Substitutions in a nanobody against a Synechococcus nif11-like domain

The surface covered by the binder was mostly helical, with alanine and isoleucine side chains set among polar and charged ones. It belonged to a putative nif11-like leader peptide domain protein from an unclassified Synechococcus, and the binder was a 120-residue nanobody. All structures and binding changes described here were computed predictions, not laboratory observations.

Target sequence: MTDSSPSNKLINFCKLLDESNDLQSQIKQATTPKQIIAIAASNGRKISYKELRIWSKELKAPYFPWAEKGNEWRRNFFS

Starting nanobody sequence: QVKLQQSGGGLVQPGGSLRLSCAASESISGVTVMGWYRQAPGNQRELVATILDPSIISYADSVKGRFTISRDNAKNTVYLQMNNLEPGDTAVYYCNLLFIGPDDDVEDYWGQGTQVTVSS

A model of the two together, with the target as the first chain:
Amino acid sequence: MTDSSPSNKLINFCKLLDESNDLQSQIKQATTPKQIIAIAASNGRKISYKELRIWSKELKAPYFPWAEKGNEWRRNFFS
Amino acid sequence: QVKLQQSGGGLVQPGGSLRLSCAASESISGVTVMGWYRQAPGNQRELVATILDPSIISYADSVKGRFTISRDNAKNTVYLQMNNLEPGDTAVYYCNLLFIGPDDDVEDYWGQGTQVTVSS
Repeated sequence: MTDSSPSNKLINFCKLLDESNDLQSQIKQATTPKQIIAIAASNGRKISYKELRIWSKELKAPYFPWAEKGNEWRRNFFS
Repeated sequence: QVKLQQSGGGLVQPGGSLRLSCAASESISGVTVMGWYRQAPGNQRELVATILDPSIISYADSVKGRFTISRDNAKNTVYLQMNNLEPGDTAVYYCNLLFIGPDDDVEDYWGQGTQVTVSS
């Protein structure tokens, strides 16, 4: 595991999210990481659980379910 | 392998209604997205609606307020209720089932399609 840059797939998914209120609403409603992965896949974006978990601290946009939550809540979301 | 059995469709006048059904041949545990896509001749296949169990629902802008997606997990079936149909809704409608397996593998399955024709 490295602290390198996120993959192009994760970056492209985030760009799609920034452009789509509907997709943001779907992601905000997710209660598990696998739901986020499924939503991304249904929109043609393949992302992994591992990468999502590793970069979750950096993914601070308000549409992520862990936005405005503490670190314990975020870690439990990825348990 | 999972098979998707579509039913419904047909010819209807503008303003009319149709209900499409799509049943999966087996129950799939885990996270699944079911949805409807459509393709008119000469166009790319476009997303119509998706439902991620139980309550994460998305619609294409062109069908909001007219179409309703719903899901019956006991029957492994997804439905698309289409109201106030317009000629622009004419297309082949495809059911899709997508799930995330181990190691984040994406598996998806498609129905064979059903024609919906909205014409006077």

Numbering ran sequentially along each chain, not by an antibody convention. At the start, the binder's CDR2 loop lay against target residues from Asp22 to Ile39, CDR1 met Lys34, Gln35 and Ala38, and CDR3 reached from Lys34 to Tyr49. Each mutant was made from, and compared with, the best design so far, called the parent.

1. The first mutant combined D53N, S58G and G101L. Binder Ser58 had hydrogen-bonded to target Asp22 and Gln26, while Asp53 and Gly101 had only grazed target Gln35 and Lys34, respectively. The predicted affinity exceeded that of the parent, and all three substitutions were carried forward. The new residues made little contact themselves, but the backbone of binder Tyr59 now hydrogen-bonded to target Asp22, and binder Lys64 formed a salt bridge with it. Removing the serine side chain may have let the strand approach Asp22, although this mutant alone could not apportion the credit.

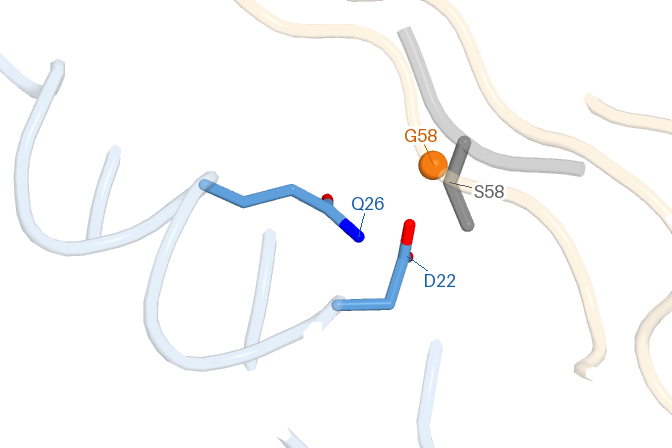
S58G beside target Asp22 and Gln26, with the old side chain gray, the new one orange and target residues blue. Here and below, any dashes link polar atoms that lie close in one sampled model; the text follows the consensus of the predictions, so the two can differ.

2. I57L, L98G and D104E were introduced together. Binder Ile57 had skimmed target Asp22 and Gln26, Leu98 had rested on Ala41, and Asp104 had lain against Ser48 and Tyr49, hydrogen-bonding to the latter's backbone. The predicted verdict was a severely impaired binder. No reliable complex emerged. Stripping away the nonpolar side chain at 98 or lengthening the acid at 104 could have unsettled CDR3, but the three changes were inseparable.

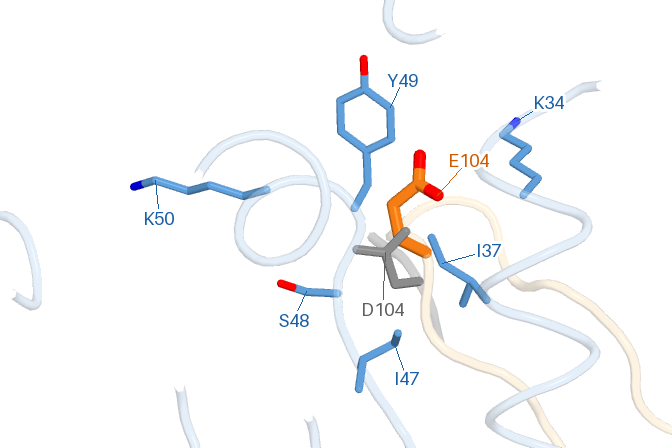
D104E near target Lys34, Ile37, Ser48 and Tyr49.

3. I56L, I57P and G58Y altered consecutive CDR2 residues. Ile56 had contacted target Gln26 and Gln29, whereas Ile57 and Gly58 had brushed Asp22 and Gln26. Carrying these substitutions, the nanobody was expected to be a far weaker binder than the parent. It could not be placed on the target with confidence. Proline restricts the backbone and tyrosine needs much more room than glycine, so either might have distorted this stretch.

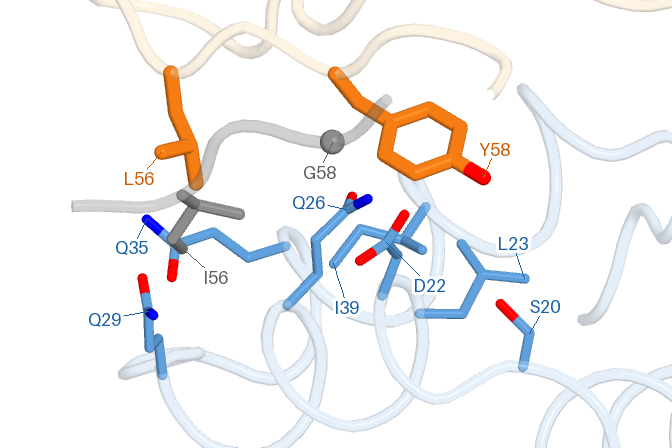
G58Y and I56L near target Asp22, Gln26, Gln29 and Ile39.

4. G58Q alone replaced the binder glycine that lightly touched target Asp22 and Gln26. Against the target, the mutant performed far worse than the parent in the model. Gln58 lay against target Gln26 and hydrogen-bonded to Asn43, but the bond from the binder's Tyr59 backbone to Asp22 disappeared, and binder Asp61 came close to that like-charged residue. The added side chain apparently shifted the strand at a cost its own contacts could not repay.

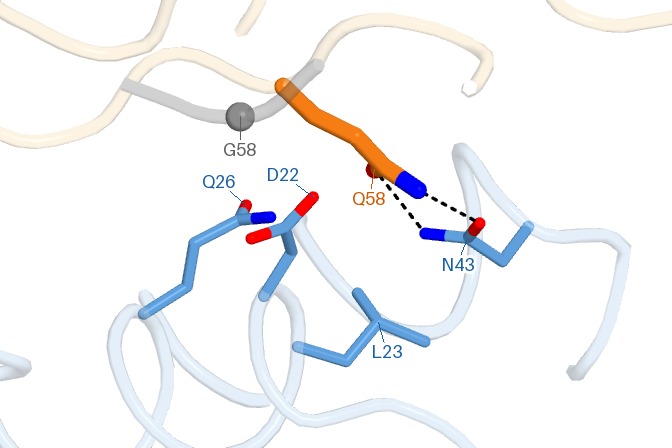
G58Q among target Asp22, Leu23, Gln26 and Asn43.

5. The next mutant carried N53V, G58S and I100V. Binder Asn53 and Gly58 had made only glancing contacts, while Ile100 had nestled against target Lys34, Ile37 and Ala38. The mutant was computed to bind much less strongly than the parent. Val53 and Val100 kept their predecessors' partners, and Ser58 hydrogen-bonded to target Asp22, but binder Tyr59 and Lys64 both lost their links to that aspartate. Suspicion therefore fell on position 58, though it had not been changed alone.

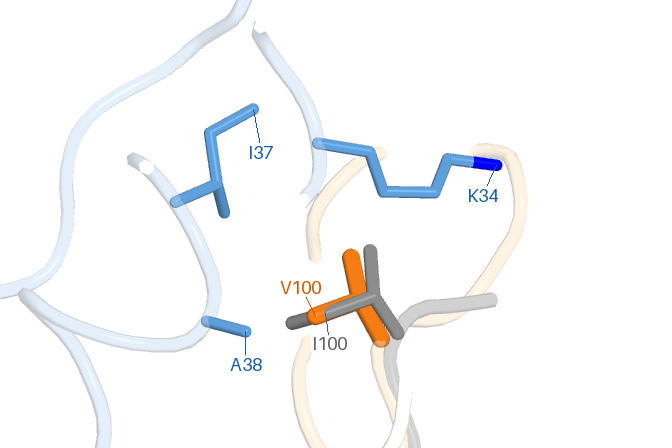
I100V beside target Lys34, Ile37 and Ala38.

6. G58S by itself restored the starting residue where the binder's glycine had skirted target Asp22 and Gln26. The predicted affinity trailed that of the parent by a wide margin. Serine regained hydrogen bonds to both target residues, yet the bond between the binder's Tyr59 backbone and Asp22 was again lost. This reversion isolated the value of Gly58: even a small side chain seemed to obstruct a more favorable backbone contact.

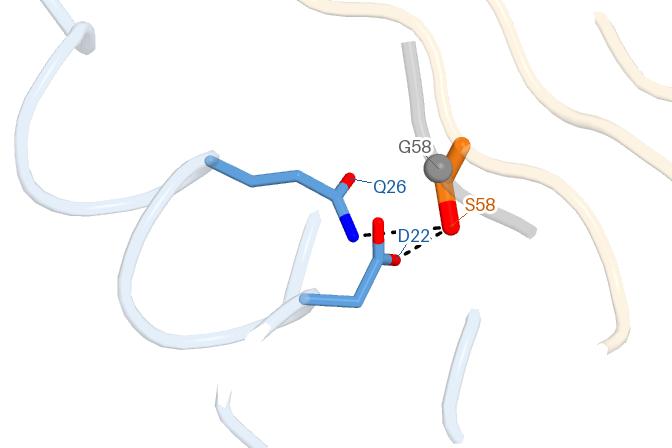
G58S beside target Asp22 and Gln26.

7. T50H, N53Q and S55L enlarged three CDR2 residues. Thr50 had been in marginal contact with target Gln26 and Ser42, Asn53 with Gln35, and Ser55 with Gln29. The model judged the result an impaired binder. His50 hydrogen-bonded to target Gln26 and Ser42 and met Ile39, and binder Leu47 reached Ser42, while Gln53 and Leu55 stayed peripheral. However, binder Leu98 and Val106 both left target Ala41. The added bulk may have tilted CDR3 away, trading nonpolar packing for less useful polar contacts.

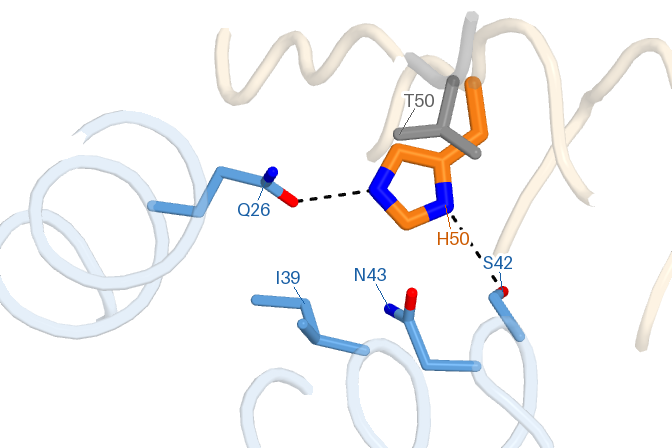
T50H among target Gln26, Ile39, Ser42 and Asn43.

8. D104G removed the CDR3 side chain that had lain against target Ser48 and Tyr49 and hydrogen-bonded to the Tyr49 backbone. With this substitution, the nanobody was predicted to be a weaker binder than the parent. Gly104 found no lasting partner, and new packing by binder Val31 and Ile56 did not compensate. The aspartate had probably secured the tip of the loop, which glycine would also make more flexible.

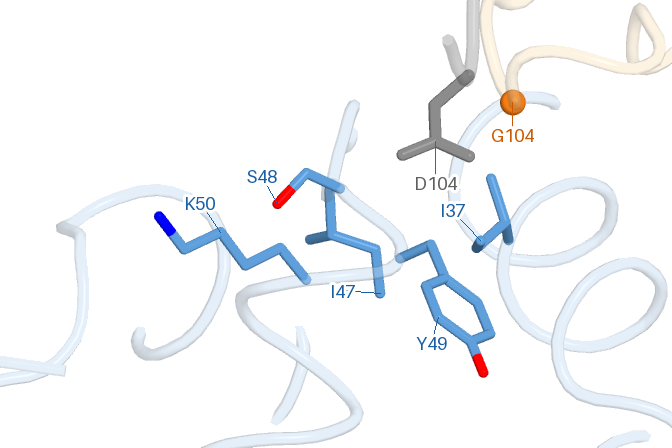
D104G near target Ile37, Ile47, Ser48, Tyr49 and Lys50.

9. Y59W enlarged the binder residue whose backbone hydrogen-bonded to target Asp22. In the calculation the mutant performed on par with the parent, and it was not carried forward. Trp59 kept the bond, as suited a contact made through the main chain. Binder Lys64 lost its salt bridge to Asp22 while some packing shifted elsewhere, suggesting that the bridge was dispensable or its loss offset.

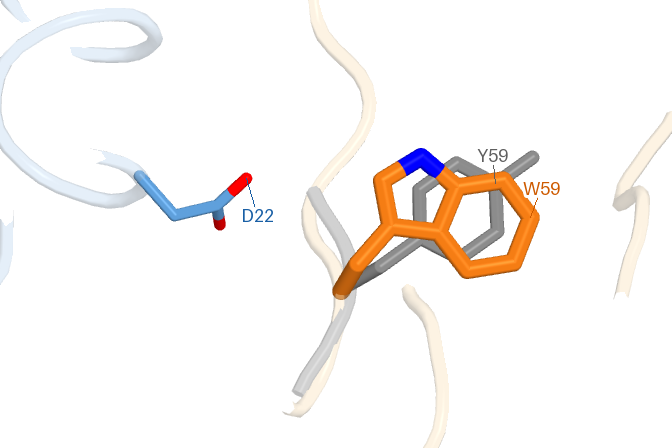
Y59W beside target Asp22.

10. L52N exchanged the binder leucine that rested on target Gln35 and Ile39 for a polar residue of similar size. The mutant was predicted to bind far less strongly than the parent. No dependable binding arrangement was found. An amide is costly to bury without hydrogen-bond partners, so this site probably needed the leucine's nonpolar surface.

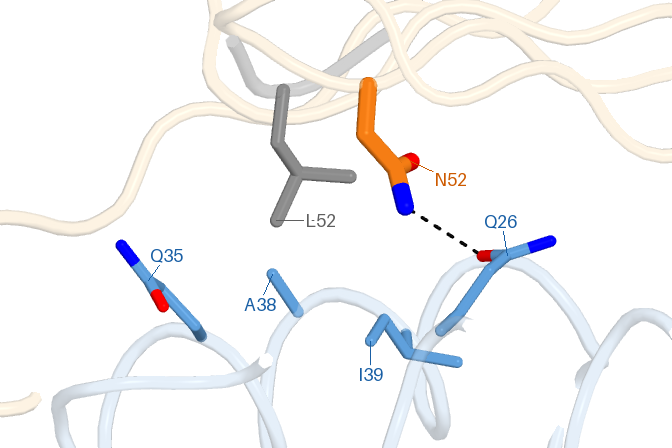
L52N among target Gln26, Gln35, Ala38 and Ile39.

11. L52M, S55R and Y59S came together. Binder Leu52 had contacted target Gln35 and Ile39, Ser55 had grazed Gln29, and Tyr59 had supplied the backbone bond to Asp22. The computed affinity fell far below that of the parent. The model offered no trustworthy complex, leaving the cause unresolved. Methionine, although nonpolar, lacks leucine's branched shape, but the large, charged arginine could also have interfered.

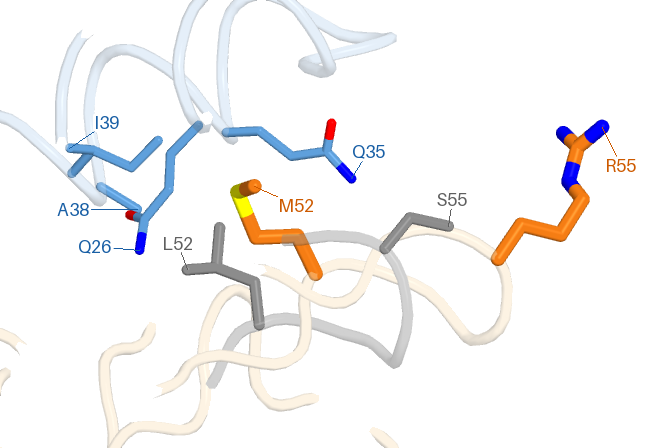
L52M and S55R, with target Gln26, Gln35, Ala38 and Ile39.

12. I100V alone trimmed one carbon from the CDR3 residue lying against target Lys34, Ile37 and Ala38. The predicted verdict was an improved binder, which became the new parent. Val100 kept Lys34 and Ala38 but released Ile37. Binder Val31 gained contact with target Lys34 and Gln35, and binder Leu47 with Asn43, while binder Thr32, Leu52 and Asp104 each lost a packing partner. The smaller side chain may have let the nanobody settle more comfortably, although these mixed changes did not fully explain the gain. The result also suggested that I100V had not caused the decline in mutant 5.

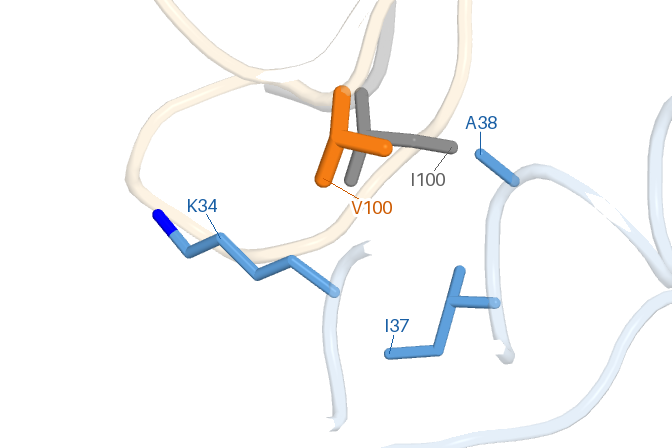
I100V against target Lys34, Ile37 and Ala38.

13. V100E put an acid in place of the binder valine touching target Lys34 and Ala38. So substituted, the nanobody was expected to bind far more weakly than the parent. Its position on the target became uncertain. Although a nearby lysine might seem to invite glutamate, the site probably called for nonpolar contact with the lysine's hydrocarbon stem and the alanine's methyl group.

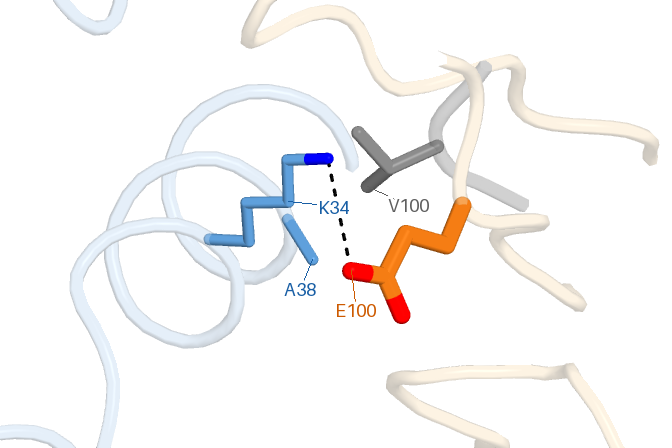
V100E beside target Lys34 and Ala38.

14. L52N, I57T and G58N made CDR2 more polar. Leu52 had leaned on target Gln35, and Ile57 and Gly58 had brushed Asp22 and Gln26. Against the target, this mutant was modelled as performing far worse than the parent. No credible complex resulted. L52N had been damaging alone, as had serine and glutamine at 58, so nothing could be concluded about Thr57.

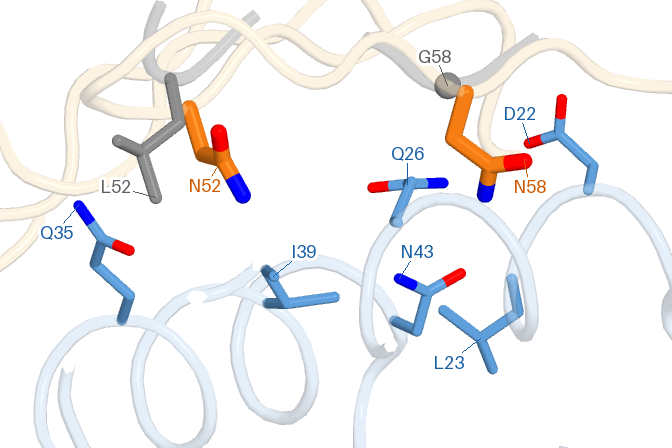
G58N and L52N laid onto the parent's pose, near target Asp22, Gln26, Gln35, Ile39 and Asn43.

15. Y59N replaced the aromatic side chain of the binder residue whose backbone bonded to target Asp22. The mutant was predicted to bind about as strongly as the parent, which was retained. Asn59 preserved the bond, and binder Val100 regained contact with target Ile37. Tolerance of both tryptophan and asparagine implied that the main chain did the work here.

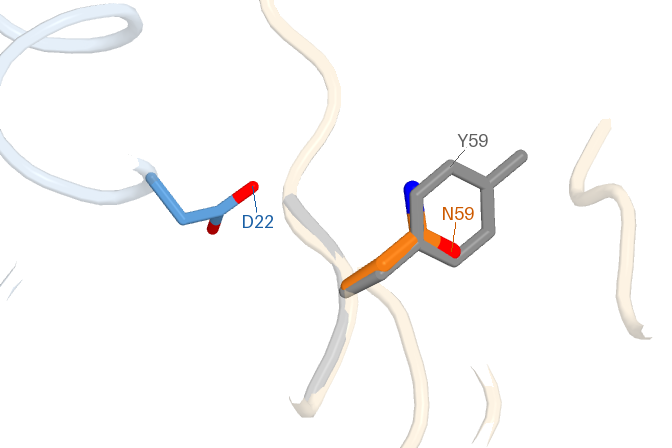
Y59N beside target Asp22.

16. L52F put an aromatic ring in place of the binder leucine adjoining target Gln35. The predicted affinity lagged far behind that of the parent. Phe52 lay against target Ala38 and Ile39 instead. Binder Asp104 gained a hydrogen bond to the target's Tyr49 backbone, but binder Val31 lost Lys34 and Gln35, and Leu47 lost Asn43. The ring was apparently too bulky, so being nonpolar was not enough.

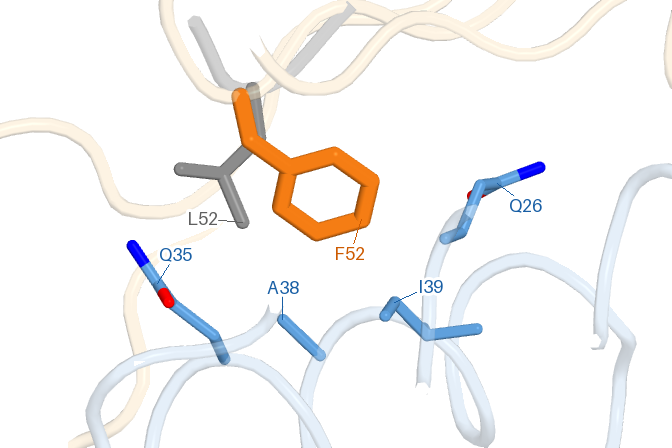
L52F among target Gln26, Gln35, Ala38 and Ile39.

The best design was mutant 12, which carried D53N, S58G, I100V and G101L. It was predicted to bind far better than the starting nanobody, through a confidently modelled interface.

Final nanobody sequence: QVKLQQSGGGLVQPGGSLRLSCAASESISGVTVMGWYRQAPGNQRELVATILNPSIIGYADSVKGRFTISRDNAKNTVYLQMNNLEPGDTAVYYCNLLFVLPDDDVEDYWGQGTQVTVSS

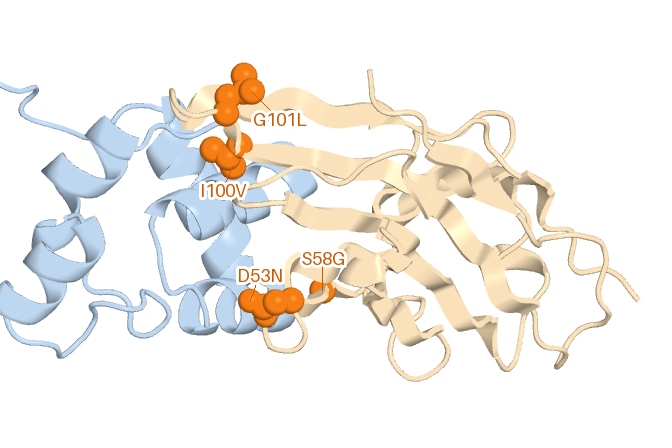
The final complex, with the target pale blue, the binder pale orange and side chains differing from the start as orange spheres.

For this target, the predictions favored compact nonpolar side chains along the helical surface from Lys34 to Ser42. Binder Val31, Val33, Leu52, Ile56, Leu98, Val100 and Val106 covered this stretch, with Ile56 also reaching target Gln26 and Gln29. Position 52 preferred leucine to asparagine or phenylalanine, and position 100 preferred valine to isoleucine and, by much more, to glutamate.

Polar contacts flanked this packing. At one edge, the model favored glycine at binder position 58, apparently so that the backbone of residue 59 could bond to target Asp22, with binder Lys64 adding a salt bridge; the side chain at 59 mattered little. At the other, aspartate was preferred to glycine at binder position 104, where it finally paired with target Lys34 and lay against Tyr49. The separate contributions of binder Asn53 and Leu101 remained unknown. The changes to avoid, on these predictions, were a side chain at 58, polarity or aromatic bulk at 52, an acid at 100, and new hydrogen bonds gained at the expense of the Asp22 backbone contact or the packing over target Ala41.